Designing a minibinder against a Myroides tissue inhibitor of metalloproteinase

Target, the Myroides tissue inhibitor of metalloproteinase (possibly a single domain of it): MKNPLFLILFLCSSVFVHAQKKCTIDYEIVNDSTNVRKTNDVLVYEEIKERGSNTLFFSLIKSDDNHFLHVQLIQKSQDFIPITCVNYRSIISFKLNNGRVLSTYYIGDEKCDTYIYDKENKNNIRILSTSFLLKTEDLQYLKESPIEKVQVRYANQAIPYTIKKELESTQLEVNSQPSAFFIDNIPCLLQ

Starting binder: MRKLTIEEAYEIEREFDRILEAFRRRISSSSGSSSSKDELAYIRFAISLEDIFETLLSLARRQ

Folding the sequences together gives this model.
Amino acid sequence: MKNPLFLILFLCSSVFVHAQKKCTIDYEIVNDSTNVRKTNDVLVYEEIKERGSNTLFFSLIKSDDNHFLHVQLIQKSQDFIPITCVNYRSIISFKLNNGRVLSTYYIGDEKCDTYIYDKENKNNIRILSTSFLLKTEDLQYLKESPIEKVQVRYANQAIPYTIKKELESTQLEVNSQPSAFFIDNIPCLLQ
Amino acid sequence: MRKLTIEEAYEIEREFDRILEAFRRRISSSSGSSSSKDELAYIRFAISLEDIFETLLSLARRQ
Repeated sequence: MKNPLFLILFLCSSVFVHAQKKCTIDYEIVNDSTNVRKTNDVLVYEEIKERGSNTLFFSLIKSDDNHFLHVQLIQKSQDFIPITCVNYRSIISFKLNNGRVLSTYYIGDEKCDTYIYDKENKNNIRILSTSFLLKTEDLQYLKESPIEKVQVRYANQAIPYTIKKELESTQLEVNSQPSAFFIDNIPCLLQ
Repeated sequence: MRKLTIEEAYEIEREFDRILEAFRRRISSSSGSSSSKDELAYIRFAISLEDIFETLLSLARRQ
């Protein structure tokens, strides 16, 4: 009849009730003339291959009244990895689950990935880090529906990415909810 | 809509340098040994900051 363990379990269970989805700010710069804010990187796509992997990360940038999708493509392989670039024709397009299609635009000079060799794991690595202009009027639409598909038009090819509701990465030891990326991260960007 | 000036973009670059240095110190203090994971995390962060600076500079130049 005397069982204090039930009281302890009841108290411990209340701690877990407050787990919420949050956007997280990676960093913020505030000075007299500017305000720059970046959300944390979110894994939105992963393909595991026998001899390597490809991963895609998204984050958001606000610089005063301008908004950007920040993208990192990370390619790892024991084999040769072809160079990947973006140029004036590059676009990232989103198909939302509600059927809406939205586009973002590259505004910079031609840019190519960076090569690194990982001696510890014996992998070639290429990292493309690039940002695409988001139209301010599109933020309301991106926030209203999950992502179904992403297409990235790189300099030499367009690659479609099917976006999952849940993504578990064993190699990176992370879990994410890629289809909800804009729903989850736009509120922090705009606060 | 206000657009960033070129001078403001370079001021932001100096802020990025401080952020990158703080990140490097955080990685060094949290690990007793340098690993390829830590080195890759640093390089990813540095390349990301460089891209953001280049993007803001591109925005300033297109006015």

All structures and binding effects described here are computed predictions, not measurements.

Step 1. Q: Binder Glu15, in the first helix, rests against target Ile29, and Glu54, in the second, forms a salt bridge with target Lys111. Is there any binding penalty from changing glutamate 15 to tyrosine and glutamate 54 to aspartate? A: None is predicted, and no bonus either. Tyr15 also reaches target Asn31, and the shorter Asp54 keeps the bridge, so both old roles seem to be covered. The starting binder remains the parent sequence, the best so far, on which the next step builds.

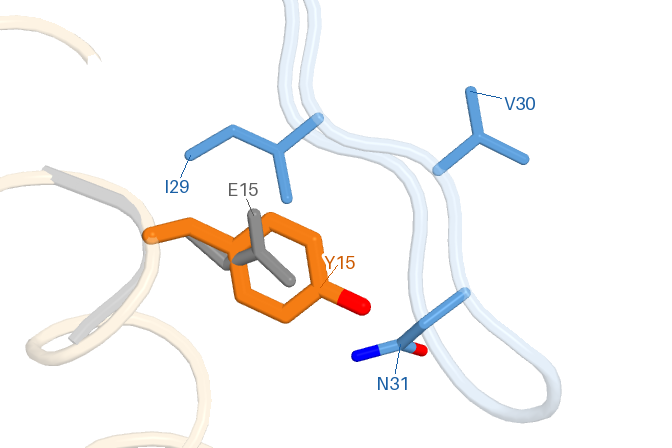
Glutamate 15 to tyrosine beside target Ile29, Val30 and Asn31, with the old side chain gray, the new one orange and target residues blue. Here and below, any dashes link polar atoms that lie close in one sampled model; only those that persist from model to model count as bonds in the text.

Step 2. Q: Ser58, in the binder's second helix, lies against target Ile107. Would changing serine 58 to alanine leave it binding any differently from the parent sequence? A: Yes, it is predicted to bind more strongly. Ala58 touches the same loop residue. A methyl group probably suits this nonpolar neighbor better than a hydroxyl does, and alanine also favors helices. The substitution is carried forward.

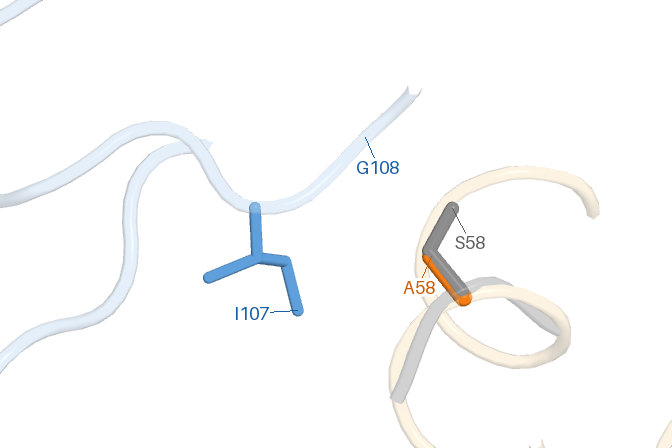
Serine 58 to alanine, near target Ile107 and Gly108.

Step 3. Q: Arg2, in the binder's opening loop, touches target Ser33 and hydrogen-bonds to its backbone, while Phe23, in the first helix, has no lasting target contact. Assume we change arginine 2 to lysine and phenylalanine 23 to arginine. Is binding predicted to drop? A: No, it is predicted to rise. Lys2 keeps the hydrogen bond and pairs with target Asp64, and Arg23 forms a salt bridge with target Asp26. Matching these acidic residues plausibly helps, though neither substitution can be credited alone. Both join the parent sequence.

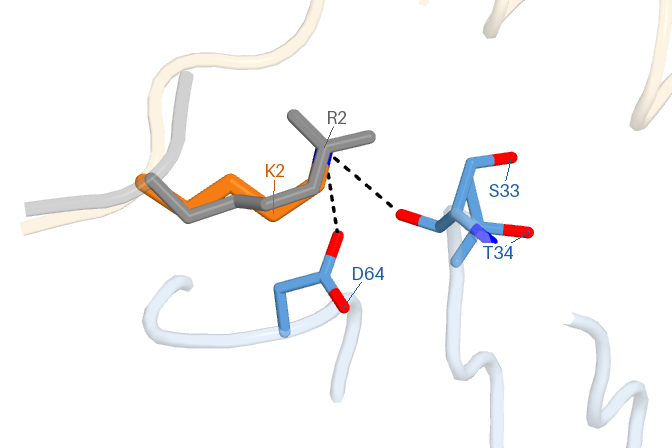
Arginine 2 to lysine, with target Ser33, Thr34 and Asp64.

Step 4. Q: Leu59, late in the binder's second helix, contacts target Asn66 and Ile107. Does changing leucine 59 to phenylalanine carry a binding penalty? A: The prediction shows neither penalty nor bonus. The ring keeps those neighbors and adds target Phe68, suggesting that there is room here but little reward for filling it. Leucine stays.

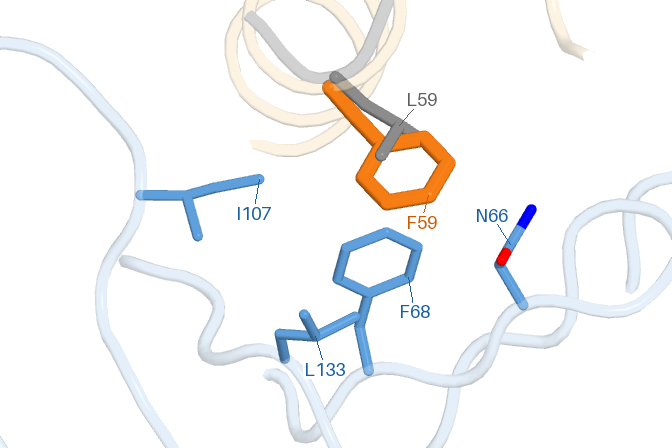
Leucine 59 to phenylalanine, among target Asn66, Phe68, Ile107 and Leu133.

Step 5. Q: Ile43, in the binder's second helix, sits against target Ile116. Would changing isoleucine 43 to alanine make any difference to binding? A: Essentially none is predicted. Ala43 only grazes Ile116, so this hydrophobic contact appears to contribute little. The parent sequence is unchanged.

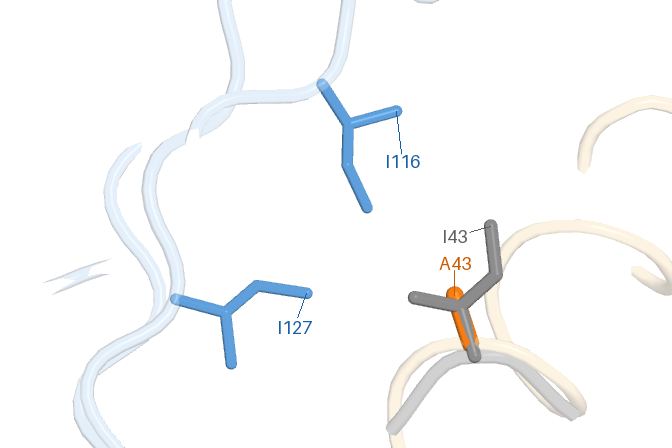
Isoleucine 43 to alanine, beside target Ile116 and Ile127.

Step 6. Q: In the binder's second helix, Leu49 meets target Tyr27, and Leu59 meets target Asn66 and Ile107. Suppose we change both leucine 49 and leucine 59 to phenylalanine. Is binding expected to drop? A: Yes, it is predicted to drop sharply. Phe49 still meets Tyr27, and Phe59 adds target Phe68 and Leu133, while binder Lys2 loses target Asp64. Because Phe59 alone is neutral, suspicion falls on position 49 or on the combination. Neither is kept.

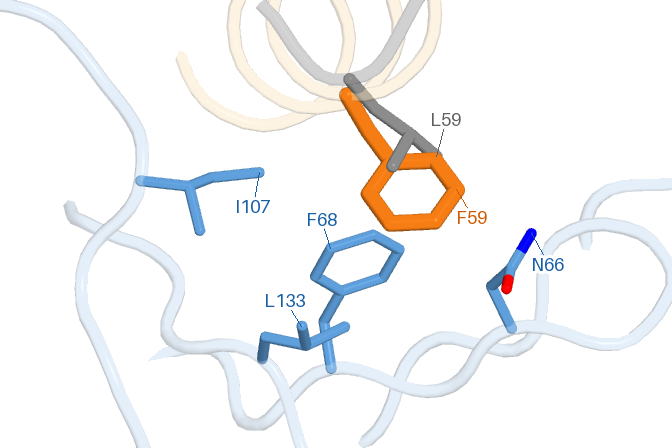
Leucine 59 to phenylalanine, one of this step's substitutions, with target Asn66, Phe68, Ile107 and Leu133.

Step 7. Q: Thr55, in the binder's second helix, nestles among target Phe68, Ile107 and Ser131. Any binding penalty from changing threonine 55 to tryptophan? A: Yes, a large predicted penalty. Trp55 keeps those neighbors and even hydrogen-bonds to the Ser131 backbone, but nearby binder Asp51 loses its close fit against target Lys111 and Thr130. The bulky ring probably crowds a site suited to something small. Threonine stays.

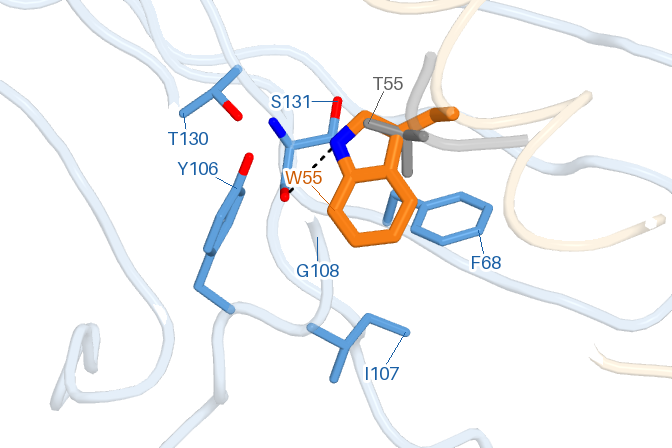
Threonine 55 to tryptophan, with surrounding target residues including Phe68, Ile107, Thr130 and Ser131.

Step 8. Q: Binder Leu49 lies against target Tyr27. Would changing only leucine 49 to phenylalanine leave the design binding any differently from the parent sequence? A: Yes, it is predicted to bind far more weakly, so this substitution is enough to account for step 6. Phe49 still touches Tyr27, and the contacts do not explain the loss. The rigid ring may fit poorly where leucine fits well. It is discarded.

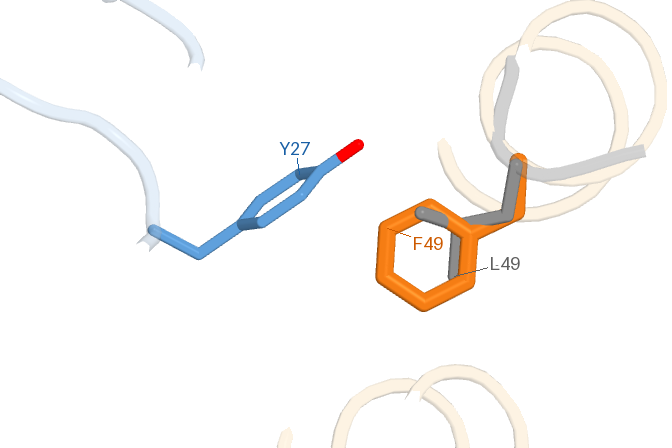
Leucine 49 to phenylalanine, next to target Tyr27.

Step 9. Q: Phe16, in the binder's first helix, covers target Tyr27 and Ile29. Assume we change phenylalanine 16 to leucine. Is binding predicted to fall? A: No, it is predicted to stay level. Leu16 reaches both residues, which suggests that hydrophobic cover matters more here than an aromatic ring. With no gain, the parent sequence keeps Phe16.

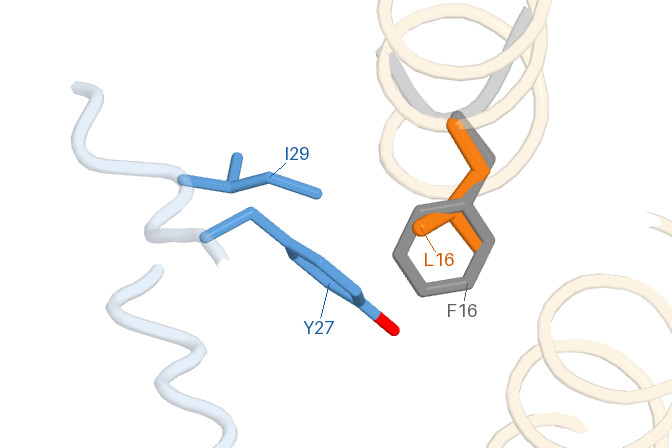
Phenylalanine 16 to leucine, against target Tyr27 and Ile29.

Step 10. Q: Glu8, in the binder's first helix, touches target Ser33 and Thr34. Is there a binding cost to changing glutamate 8 to asparagine? A: Yes, a cost is predicted. Asn8 touches only Ser33, and binder Lys2 loses its links to target Ser33 and Asp64. Asparagine is a poor helix former and may unsettle this end of the binder. It is not adopted.

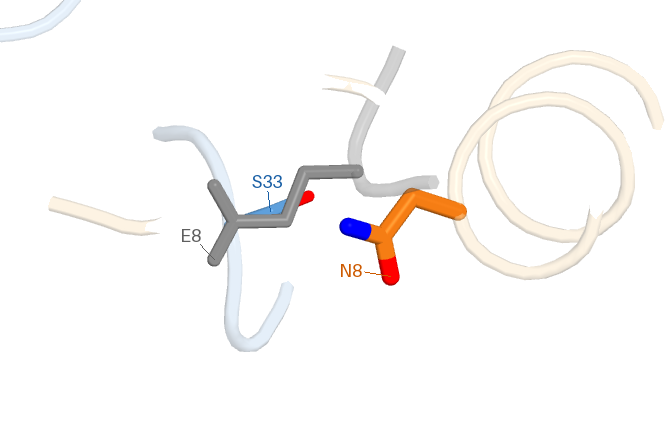
Glutamate 8 to asparagine near target Ser33, with the old binder laid onto the new pose.

Step 11. Q: Take binder Glu8 again, beside target Ser33 and Thr34. Would changing glutamate 8 to alanine alter binding? A: No, predicted binding is essentially the same. Ala8 merely brushes Ser33, so glutamate's own contacts appear dispensable. Since alanine favors helices, this fits the idea that asparagine disturbs the local structure. Glu8 remains.

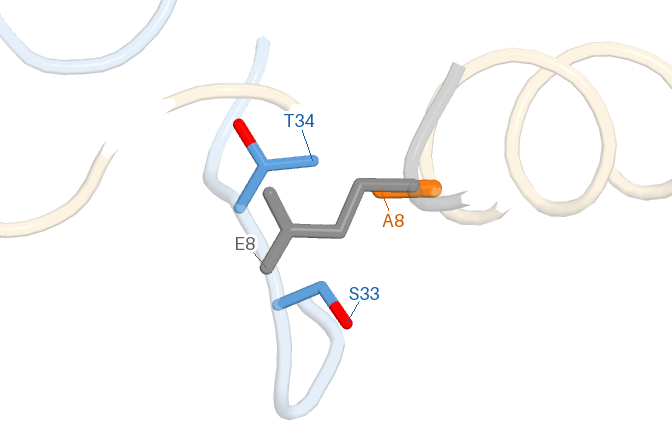
Glutamate 8 to alanine, beside target Ser33 and Thr34.

Step 12. Q: Met1, at the tip of the binder's opening loop, leans on target Asp65. Suppose we change methionine 1 to glycine. Is binding expected to drop? A: No, it is expected to hold steady. Gly1 hardly reaches Asp65, but a nonpolar side chain against a charged loop residue probably offers little to lose. The parent sequence stands.

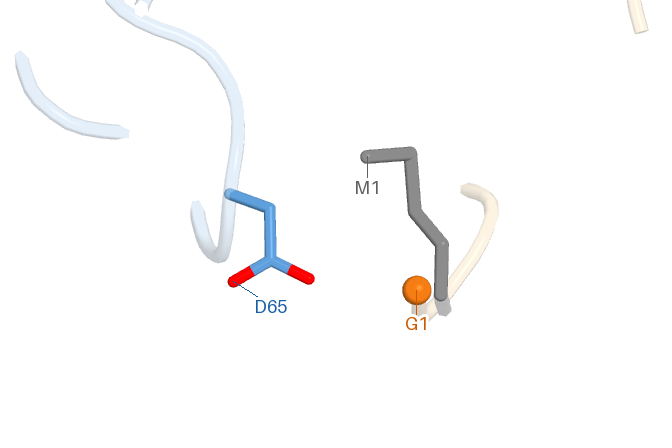
Methionine 1 to glycine, near target Asp65.

Step 13. Q: Ile52, in the binder's second helix, fits against target Lys38, Ile61 and His70. Any binding penalty from changing isoleucine 52 to valine? A: Yes, a penalty is predicted. Valine, shorter by one carbon, keeps Ile61 but no longer reaches Lys38 or His70, and likely leaves a gap against the target's strands. Isoleucine stays.

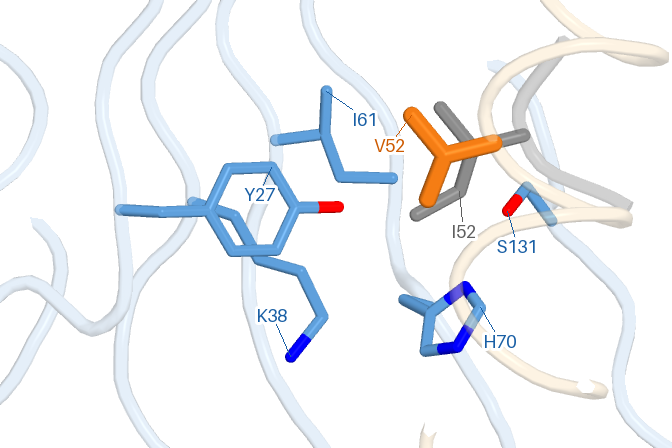
Isoleucine 52 to valine, with nearby target residues including Lys38, Ile61 and His70.

Step 14. Q: Glu13, in the binder's first helix, has no persistent contact with the target. Would changing glutamate 13 to lysine make binding any different from that of the parent sequence? A: No, the prediction is about the same. Lys13 also stays clear of the target, which is presumably why reversing the charge matters so little. It is not carried forward.

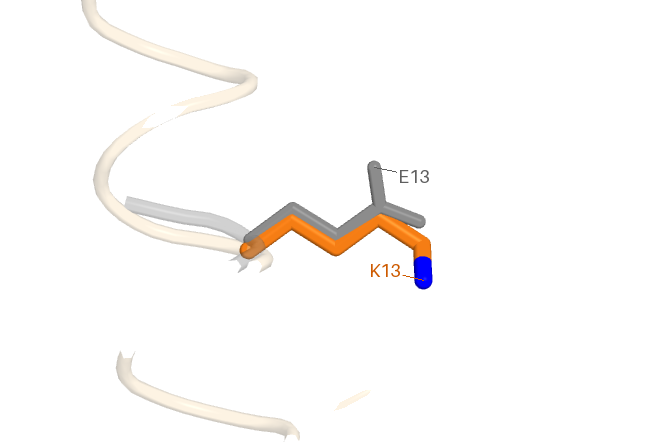
Glutamate 13 to lysine, with no target residue close enough to draw.

Step 15. Q: In the binder's second helix, Ile47 contacts target Thr114, Ile127 and Ser129, and Leu59 contacts target Asn66 and Ile107. Assume we change isoleucine 47 to alanine and leucine 59 to phenylalanine. Is binding predicted to drop? A: Yes, it is predicted to weaken. Ala47 has only a backbone hydrogen bond to Ser129, while Phe59 adds target Phe68 and Leu133. Given step 4, lost packing at position 47 is the likelier cause, although Ala47 is not tested alone. Both are dropped.

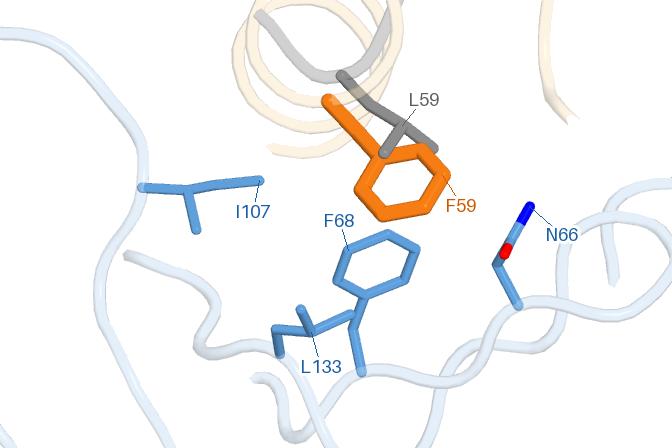
Leucine 59 to phenylalanine, shown from this pair with target Asn66, Phe68, Ile107 and Leu133.

Step 16. Q: Binder Met1 rests on target Asp65. Does changing methionine 1 to serine bring a binding penalty? A: None is predicted, nor any benefit. Ser1 makes only glancing contact with Asp65, and as with glycine, the side chain here seems unimportant. Methionine remains.

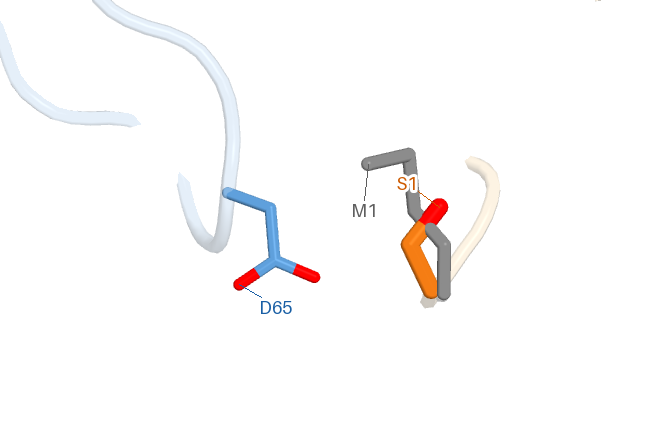
Methionine 1 to serine, near target Asp65.

Step 17. Q: Arg24, in the binder's first helix, holds no regular target contact, and Ile43, in the second, touches target Ile116. Would changing arginine 24 to isoleucine and isoleucine 43 to alanine affect binding? A: No, predicted binding is essentially unchanged. Ile24 finds no partner, and Ala43 again only skims Ile116, so both positions appear tolerant. Neither substitution is kept.

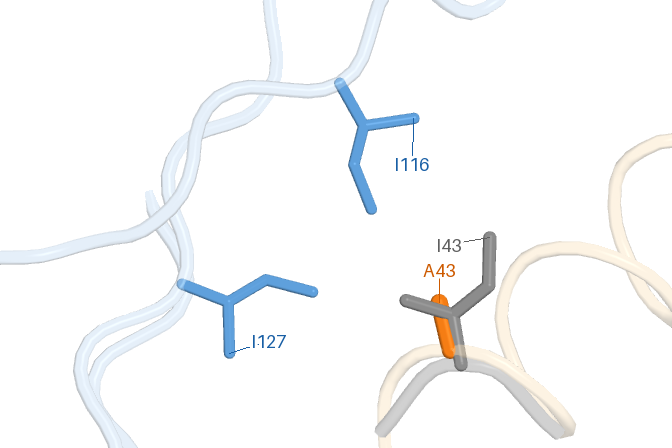
Isoleucine 43 to alanine, one of this step's substitutions, with target Ile116 and Ile127.

The best design overall comes from step 3 and carries serine 58 to alanine, arginine 2 to lysine and phenylalanine 23 to arginine. It is predicted to bind more strongly than the starting binder, with a confidently modelled interface.

Final binder: MKKLTIEEAYEIEREFDRILEARRRRISSSSGSSSSKDELAYIRFAISLEDIFETLLALARRQ

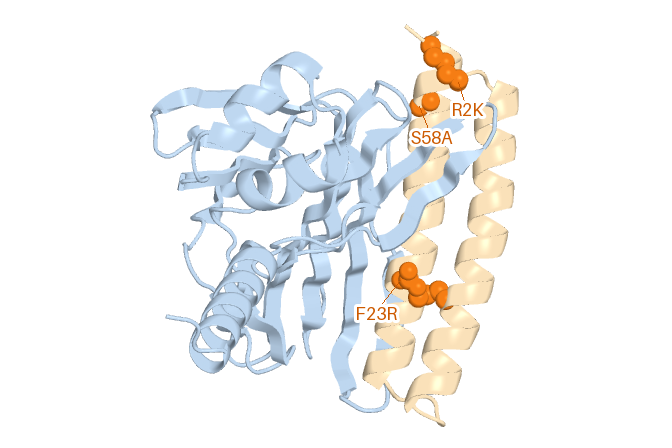
The whole final complex, with the target pale blue, the binder pale orange and side chains that differ from the start as orange spheres.

The predictions favor a binder whose second helix fits closely against the target's strands. They prefer leucine at binder position 49 against target Tyr27, isoleucine at 52 against target Lys38, Ile61 and His70, and probably isoleucine at 47 against target Thr114 and Ile127. Near target Ile107, they favor modest side chains, with threonine at 55 and alanine at 58. Leucine or phenylalanine serves at 16 and 59.

Polar contacts complete the modelled interface. Binder Lys2 and Arg23, favored as a pair, face target Asp64 and Asp26, and an acidic residue at 54 meets target Lys111. Binder Arg44 links to target Asp41 and Gln72, and binder Asp51 to target His70, Ser129 and Ser131, though neither position is tested. Binder positions 1, 13, 24 and 43 tolerate the substitutions tried.

The predictions argue against extra bulk at binder positions 49 and 55, shorter side chains at 52 and probably 47, and asparagine at 8. On this target, they reward a close fit more than added contacts.